# Side-chain swaps in a minibinder against a Corynebacterium Nudix hydrolase

The site on this Nudix hydrolase domain-containing protein from Corynebacterium posed a mixed chemical problem. A binder had to cover hydrophobic groups spread over loops and a helix while accommodating nearby arginines and a lysine. No binding was measured for this work, and every structure and effect described is a prediction.

Target: MPIPDFILKLRSKIGHDPLWLPAVTAVVIRDVPADAPLWAVPEVLMVRRVDNGEWTPVCGITEPGEEPHVTAVREVKEETGLDAKVEALLGVGAVGPVTYGNGDVSSYMDTAMRLSVVGDDVPVVGDDENSDVGWFSVARLPATNPRFRMVIADAVAQMKHPGGFRPRMGYTKRSR

Starting binder, 63 residues: MTKEEFIKYYFDQAEKLIEAFEEVLKNGGNSEESKKILKAIKRKFGFLNFEYEYFMDMFEEEQ

A model of the two together, with the target as the first chain:
């Protein structure tokens, strides 16, 4: 996704000064078939960022007036071509500050959600910000930020034990 | 699900994986197919252990 127009307008006024923005992390899971072997595990949809080569779940900025679950579905479609639906809230937490290559500084309030695919599950690279897309075993994730490992674990836990799962409140439990 | 119910679930799953692992070894664990299955079972053990640690941390946060 290109930088949203509302961000460009803000940057024209404040330059590189820190922004605090709403964002989502969309954890798209496909579960194992009912007849799968005992050792089968679910897979997670990941995209590979052009700027640093990191594999991540789909992420994006919530537009003004947009609900986070709408953002999640929109970003999955834009980045991977997949149609998806939100199944559950995984949690909310603070991310950043992040300093980008152009000097911009942003922090985020992130809403993480589990999604499932509606219809076809063959993804394509849908924008210039990612160089690759694919399904990965949750037991053999590519190198990724610890926060992303955590929200992927949350998604699997929520899916397997929905009655026992409680959405995460913050990404740093041991902050003083 | 209570902490005790989860612990029982976890060890039941681990026992089933151990039995599957042993059965593959007993039936000629050096074939290429058997090696792939053994590797997949080992990865599932790693994932199962990660789930255990995840839920134990969650139960302690509830304390």
């Amino acid at each position: 996704m290109p930088i949203p127009d509302f961000i460009l307008k803000l940057r024209s006024k404040i330059g590189h000064d820190p922004l605090w923005l709403p964002a989502v992390t969309a954890v798209v899971i496909r579960d194992v078939p009912a007849d799968a072997p005992l050792w089968a595990v679910p897979e997670v949809l990941m995209v590979r960022r052009v700027d640093n080569g990191e594999w991540t779940p789909v992420c994006g900025i919530t537009e003004p007036g947009e609900e986070p679950h709408v953002t999640a579905v929109r970003e999955v479609k834009e980045e991977t071509g997949l149609d998806a639906k939100v199944e559950a809230l995984l949690g909310v937490g603070a991310v950043g500050p992040v300093t980008y290559g152009n000097g911009d500084v942003s922090s985020y309030m992130d809403t993480a959600m589990r999604l499932s695919v509606v219809g076809d599950d063959v993804p394509v690279v849908g924008d210039d910000e990612n160089s690759d897309v694919g399904w990965f075993s949750v037991a053999r994730l590519p190198a990724t930020n610890p926060r992303f490992r955590m929200v992927i674990a949350d998604a699997v836990a929520q899916m397997k034990h929905p009655g026992g799962f409680r959405p995460r409140m913050g990404y740093t439990k041991r902050s003083r | 699900m209570t902490k005790e119910e989860f612990i029982k679930y976890y060890f039941d799953q681990a026992e089933k994986l151990i039995e599957a692992f042993e059965e593959v070894l007993k039936n000629g664990g050096n074939s290429e197919e058997s090696k792939k299955i053994l590797k997949a079972i080992k990865r599932k053990f790693g994932f199962l252990n990660f789930e255990y640690e995840y839920f134990m941390d969650m139960f302690e946060e509830e304390q």

The binder had two helices. Its L17, I37, A40, I41 and K44 gathered around the target loop carrying L38 and W39, while its F47, F50, Y54 and F55 lay along a mostly hydrophobic patch including target V138, A153, V156 and A157. All swaps were made in the binder, each time on the best design so far, called the reference.

## Trial 1

With F55W, the modelled interaction got stronger. The helix 2 phenylalanine had rested on target A157 and H161. Tryptophan kept these contacts and also reached target G164 and F165, suggesting that its larger ring covered more of the patch. This variant became the reference.

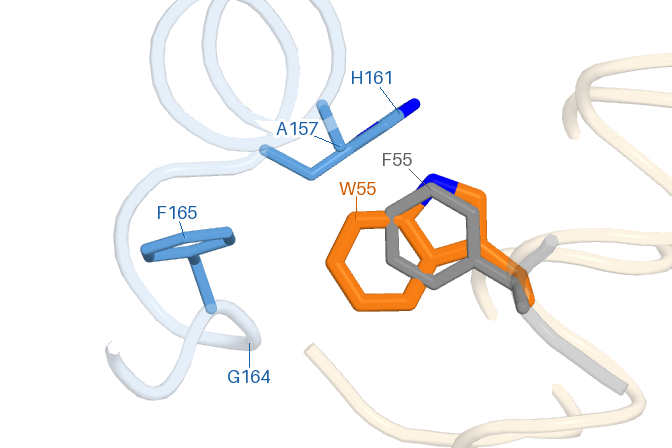
F55W beside target A157, H161, G164 and F165, with the old side chain gray, the new one orange and target residues blue. These views use one predicted model apiece and draw its polar contacts as dashes; the text counts only contacts that most of the models share.

## Trial 2

K16E, F47Y and E51L together lowered predicted affinity sharply, and no reliable complex emerged. Binder K16 had touched target L38, E51 had met target K160, and F47 had sat against target V41, V138, A139 and V156. A hydroxyl may have suited that nonpolar pocket poorly, but the swaps were not separated.

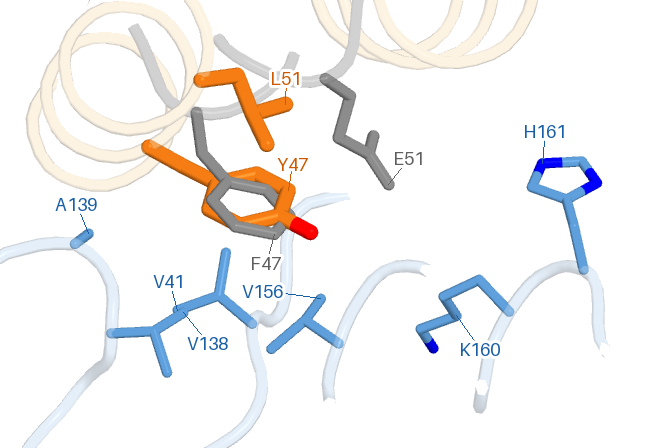
F47Y and E51L with target V41, V138, A139, V156, K160 and H161.

## Trial 3

R43E left predicted affinity about the same. It removed a positive charge on helix 2 close to target R140, yet the glutamate only leaned on that residue, without a salt bridge. Contacts from binder F47 to target A139 and binder E51 to target K160 lapsed. The reference stood.

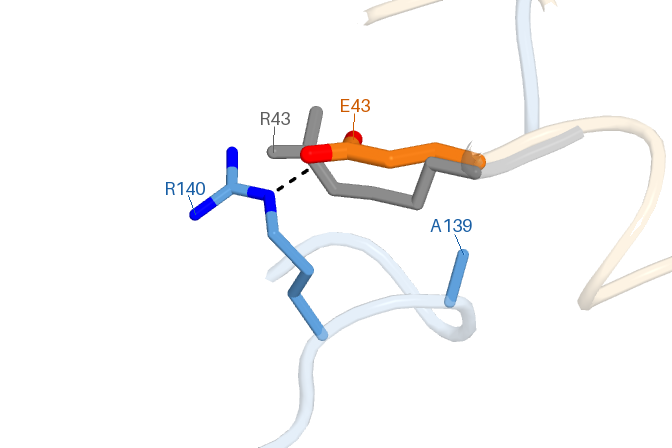
R43E near target A139 and R140.

## Trial 4

The combination of M1Q, A40M, W55L and E61D greatly underperformed in silico, with no dependable binding geometry. Binder M1 had touched target H161, binder A40 had touched target W39, and E61 had lacked a steady partner. Leucine probably could not cover the surface W55 had, although the other swaps may have contributed.

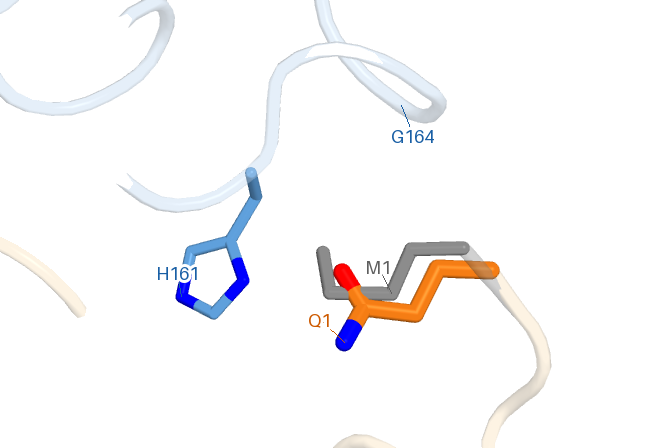
M1Q near target H161 and G164, with the variant laid onto the earlier design's pose.

## Trial 5

For K44E, the predicted effect was strongly negative, and the binder could not be placed with confidence. The helix 2 lysine had lain across target W39 and V41 and hydrogen-bonded to the backbone of target L38 and A40. Glutamate is shorter and cannot donate to backbone carbonyls, which plausibly undid this anchor.

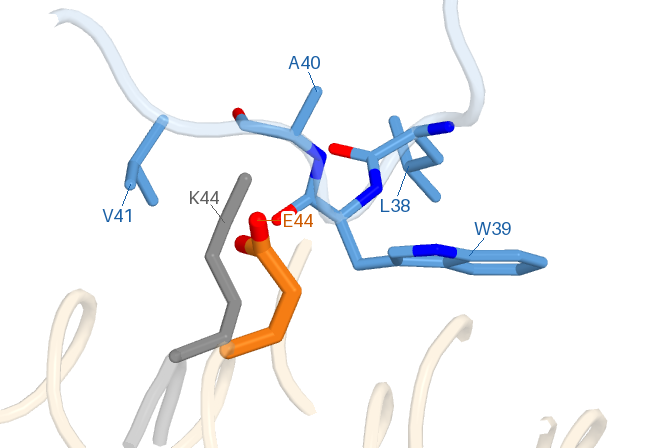
K44E at target L38, W39, A40 and V41.

## Trial 6

A20G was expected to be a weaker binder. The alanine methyl on helix 1 had touched target W39, whereas glycine made no steady contact. Binder F47 also lost target A139, and binder E51 lost target K160. Both the missing methyl and glycine's tendency to loosen helices could have mattered.

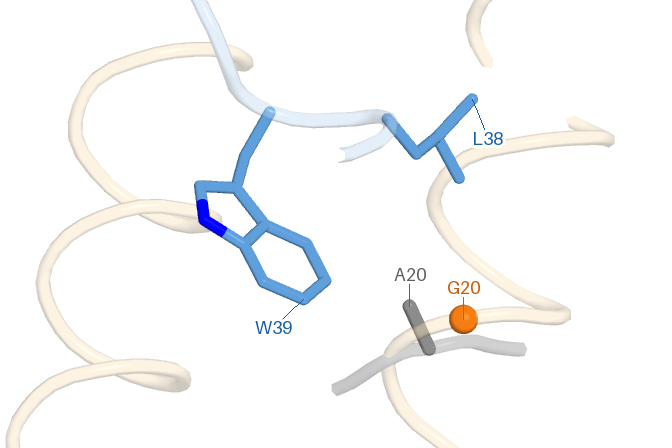
A20G beside target L38 and W39.

## Trial 7

After R43T, the modelled interaction was essentially unchanged. Threonine still touched target R140 without the like-charge pairing, while binder E51 lost its contact with target K160. As in trial 3, removing the repulsion was apparently not enough, and R43 stayed.

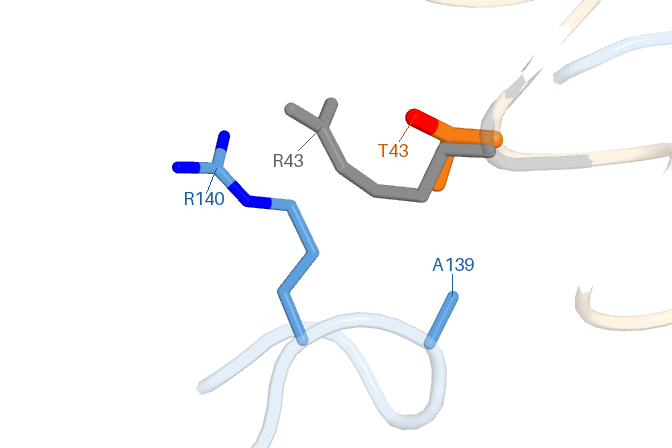
R43T near target A139 and R140.

## Trial 8

K16W, A20P, W55Y and M58G made the modelled interaction far weaker, leaving no credible pose. Binder K16 and A20 had touched target L38 and W39, W55 had covered the patch around target F165, and M58 had had no steady partner. Proline and glycine may have disrupted the helices, but no single swap could be blamed.

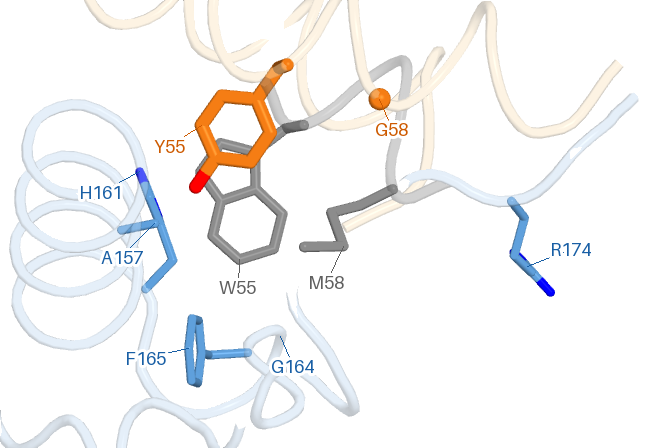
W55Y and M58G with target A157, H161, G164, F165 and R174.

## Trial 9

With R43E, F50M and E61A, predicted affinity rose sharply. This time binder E43 formed a salt bridge with target R140 and a hydrogen bond to target S137. Where F50 had touched target A153, M50 lay against target V138 and A139. Position 61 remained without a steady contact.

Binder F47 exchanged target A139 for P42, and binder E51 left target K160 to hydrogen-bond with H161. Since R43E alone had been neutral, the flexible methionine may have let helix 2 settle where the glutamate could pair, though this was not isolated. All three swaps entered the reference.

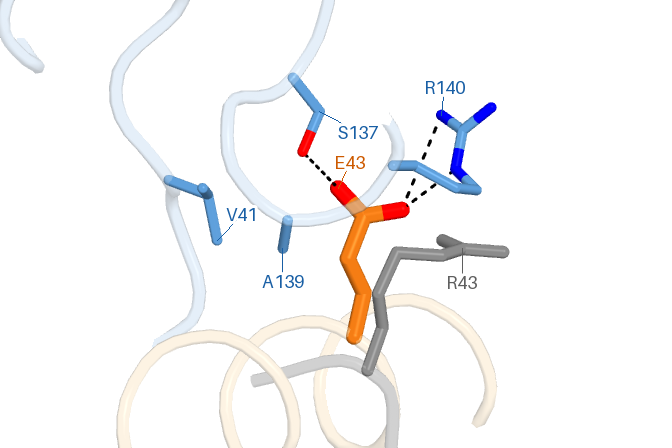
R43E with target V41, S137, A139 and R140.

## Trial 10

The predicted effect of A20N, A40W, K44F and F47M was negative. Binder N20, W40 and F44 all touched target W39, and M47 kept the partners of F47, but phenylalanine could not replace the backbone hydrogen bonds of K44. Binder L17 and I41 also left the target loop, and E51 lost its hydrogen bond. New packing by binder E43 and M50 evidently did not compensate.

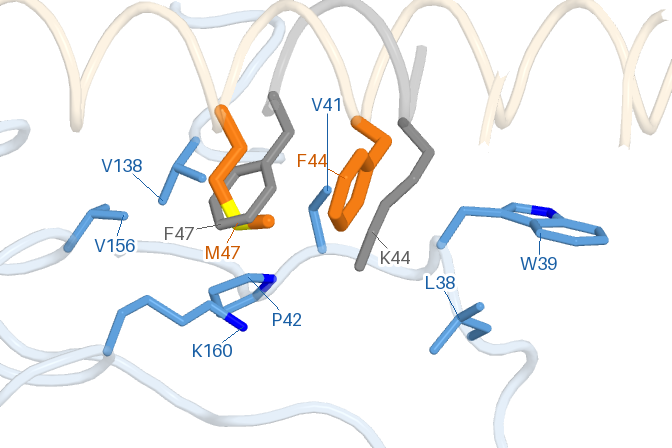
F47M and K44F among target L38, W39, V41, P42, V138, V156 and K160.

## Trial 11

A variant carrying M1F, Q13K and E62M was expected to be a much weaker binder, and its placement was unreliable. Binder M1 had rested on target H161, and Q13 had grazed target L38. E62, at the end of helix 2, had formed a salt bridge with target R166 that methionine could not make.

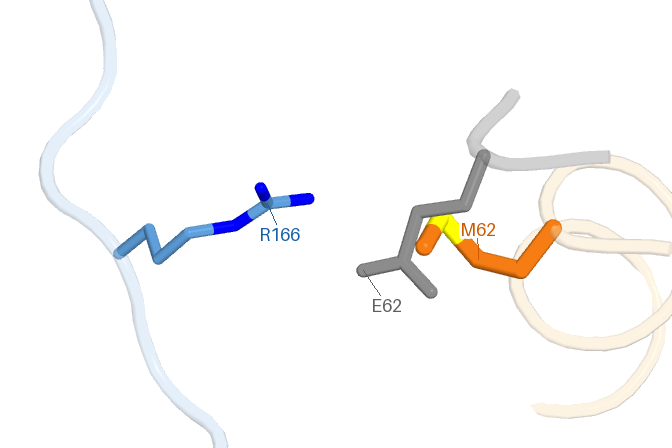
E62M near target R166, with the variant laid onto the earlier design's pose.

## Trial 12

K39D, F45L and M58E performed about as well as the reference in silico. Binder positions 39 and 45 had no steady target contact before or after. M58 had brushed target R174, but E58 did not engage it, and binder E43 lost its packing against target R140. None of the swaps was kept.

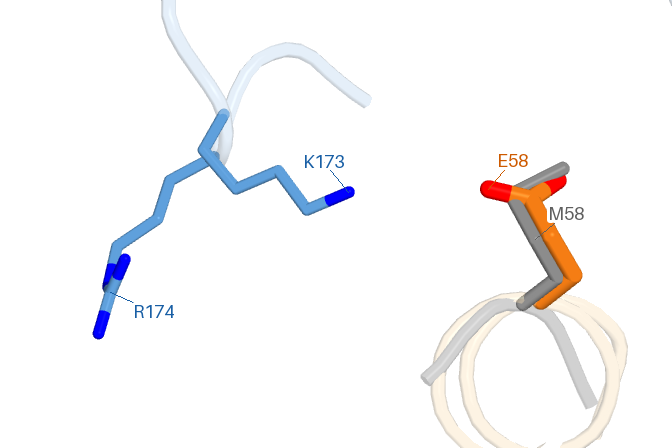
M58E near target K173 and R174.

## Trial 13

On its own, E62M caused predicted affinity to fall steeply, again without a trustworthy complex. This swap was therefore sufficient to account for trial 11. In this reference, the salt bridge to target R166 appeared to secure the end of helix 2.

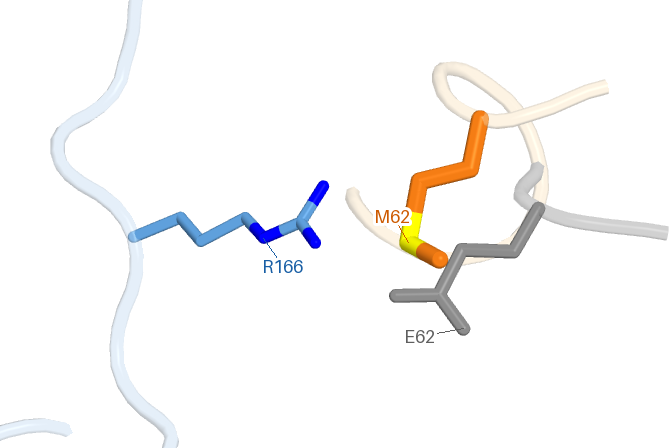
E62M beside target R166.

## Trial 14

L17A, I41L and E43D gave a far weaker modelled interaction. Binder D43 kept the salt bridge to target R140 but lost the hydrogen bond to target S137. A17 hardly reached target L38, and L41 no longer held target W39. Binder K44 lost its backbone hydrogen bonds and W55 left target F165, suggesting that the fit had loosened well beyond the swapped positions.

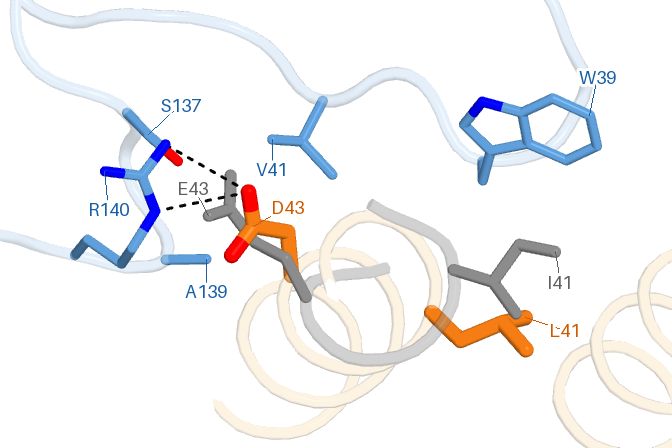
E43D and I41L with target W39, V41, S137, A139 and R140.

## Trial 15

Together, A14R, G46A, M58E and E62M outperformed the reference in silico. Binder E58 now formed a salt bridge with target R174, M62 lay against target R166 in place of the former ion pair, and binder F6 gained target H161. Position 14 stayed without a steady contact, and A46, like the glycine, only skimmed target A139.

The new salt bridge may have made the one at position 62 dispensable, and alanine may have stiffened helix 2. M58E had not formed that bridge in trial 12, and E62M alone had been harmful, so the gain belonged to the combination. All four swaps were carried forward.

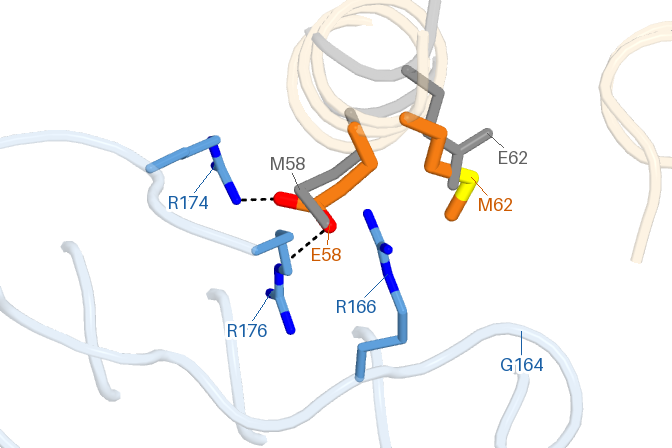
M58E and E62M with target G164, R166, R174 and R176.

## Trial 16

M1P, A40V, D57Y and E58W had a large negative predicted effect. Binder W58 packed against target R166, giving up the salt bridge to R174, and binder K44 lost its hydrogen bond to target L38. P1 touched target H161 and G164, V40 stayed on target W39, and Y57 grazed target K173. With methionine at 62, losing the acid at 58 may have been especially costly.

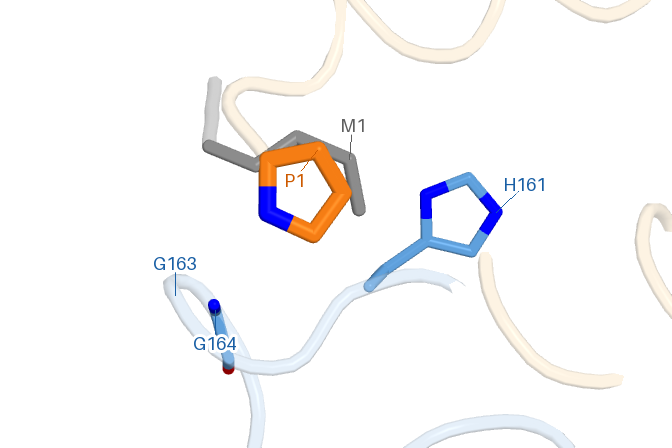
M1P near target H161, G163 and G164.

## Trial 17

With K16R, I37L, E43K and E51D, predicted affinity fell substantially. Binder R16, L37 and D51 kept their predecessors' contacts with target L38, W39 and H161, respectively. K43 merely touched target S137, losing both the hydrogen bond there and the salt bridge to target R140, and binder M50 left target V156. The charge reversal was the likeliest cause, though it was not tested alone.

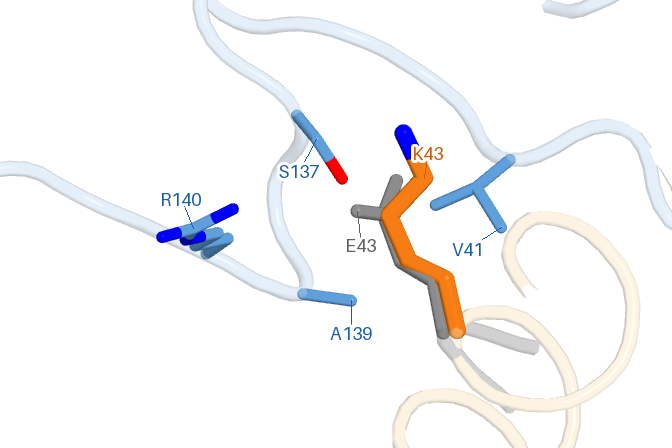
E43K with target V41, S137, A139 and R140.

## Trial 18

A40K made no appreciable difference to the modelled interaction. Lysine touched target W39 as alanine had, presumably through its aliphatic stem, so this helix 2 position seemed to have room for a longer side chain. The reference kept alanine.

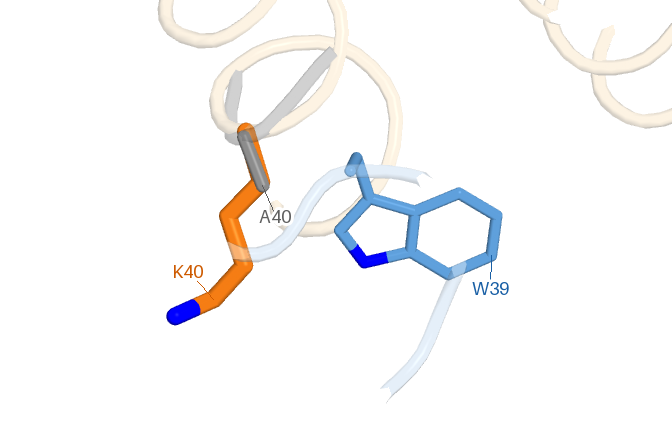
A40K beside target W39.

## Trial 19

I37Y, K44Q and D57P underperformed in silico by a wide margin. Binder Q44 still hydrogen-bonded to the target loop backbone, now including W39, and Y37 still touched W39, so the local contacts did not explain the result. Proline at 57, which had no steady target contact, may have distorted helix 2. Consistent with a shifted fit, binder F6, L17 and M62 lost target H161, L38 and R166, respectively.

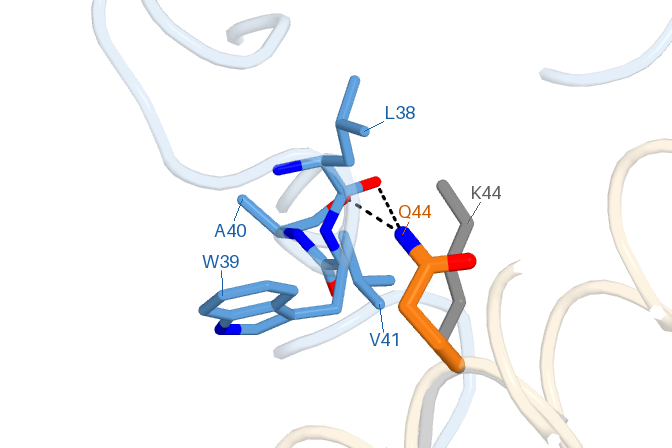
K44Q at target L38, W39, A40 and V41.

## The resulting design

The best design was that of trial 15, carrying A14R, R43E, G46A, F50M, F55W, M58E, E61A and E62M. Its interface was modelled with confidence, and it was expected to be a much stronger binder than the starting design.

Final binder: MTKEEFIKYYFDQREKLIEAFEEVLKNGGNSEESKKILKAIKEKFAFLNMEYEYWMDEFEAMQ

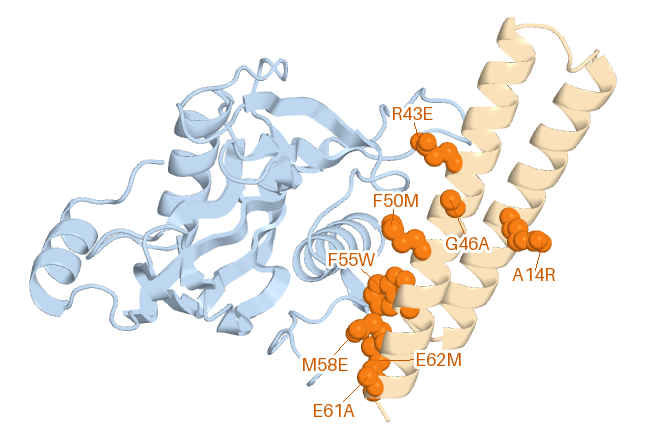
The whole final complex, with the target pale blue, the binder pale orange and side chains that differ from the start as orange spheres.

## What the predictions favored

Around target L38 and W39, the predictions favored hydrophobic side chains at binder positions 17, 20, 37 and 41, with K44 donating hydrogen bonds to the loop backbone. Binder position 40 accepted alanine or lysine. In the middle of the site, the best design set F47 against target V41, P42, V138 and V156, M50 against target V156, and Y54 along the target helix with a hydrogen bond to D154. Tryptophan at 55, reaching target F165, was the only swap shown to help by itself. Binder M1, F6, Y9 and E51 surrounded target H161.

Acidic side chains were favored where they actually paired with target arginines: binder E43 with R140, and binder E58 with R174 or E62 with R166. The predictions disfavored an acid at 44, glycine at 20, and loss of both acids near the end of helix 2. On less direct evidence, from combined swaps, they also argued against lysine or aspartate at 43, smaller side chains at 17 or 55, and proline within either helix.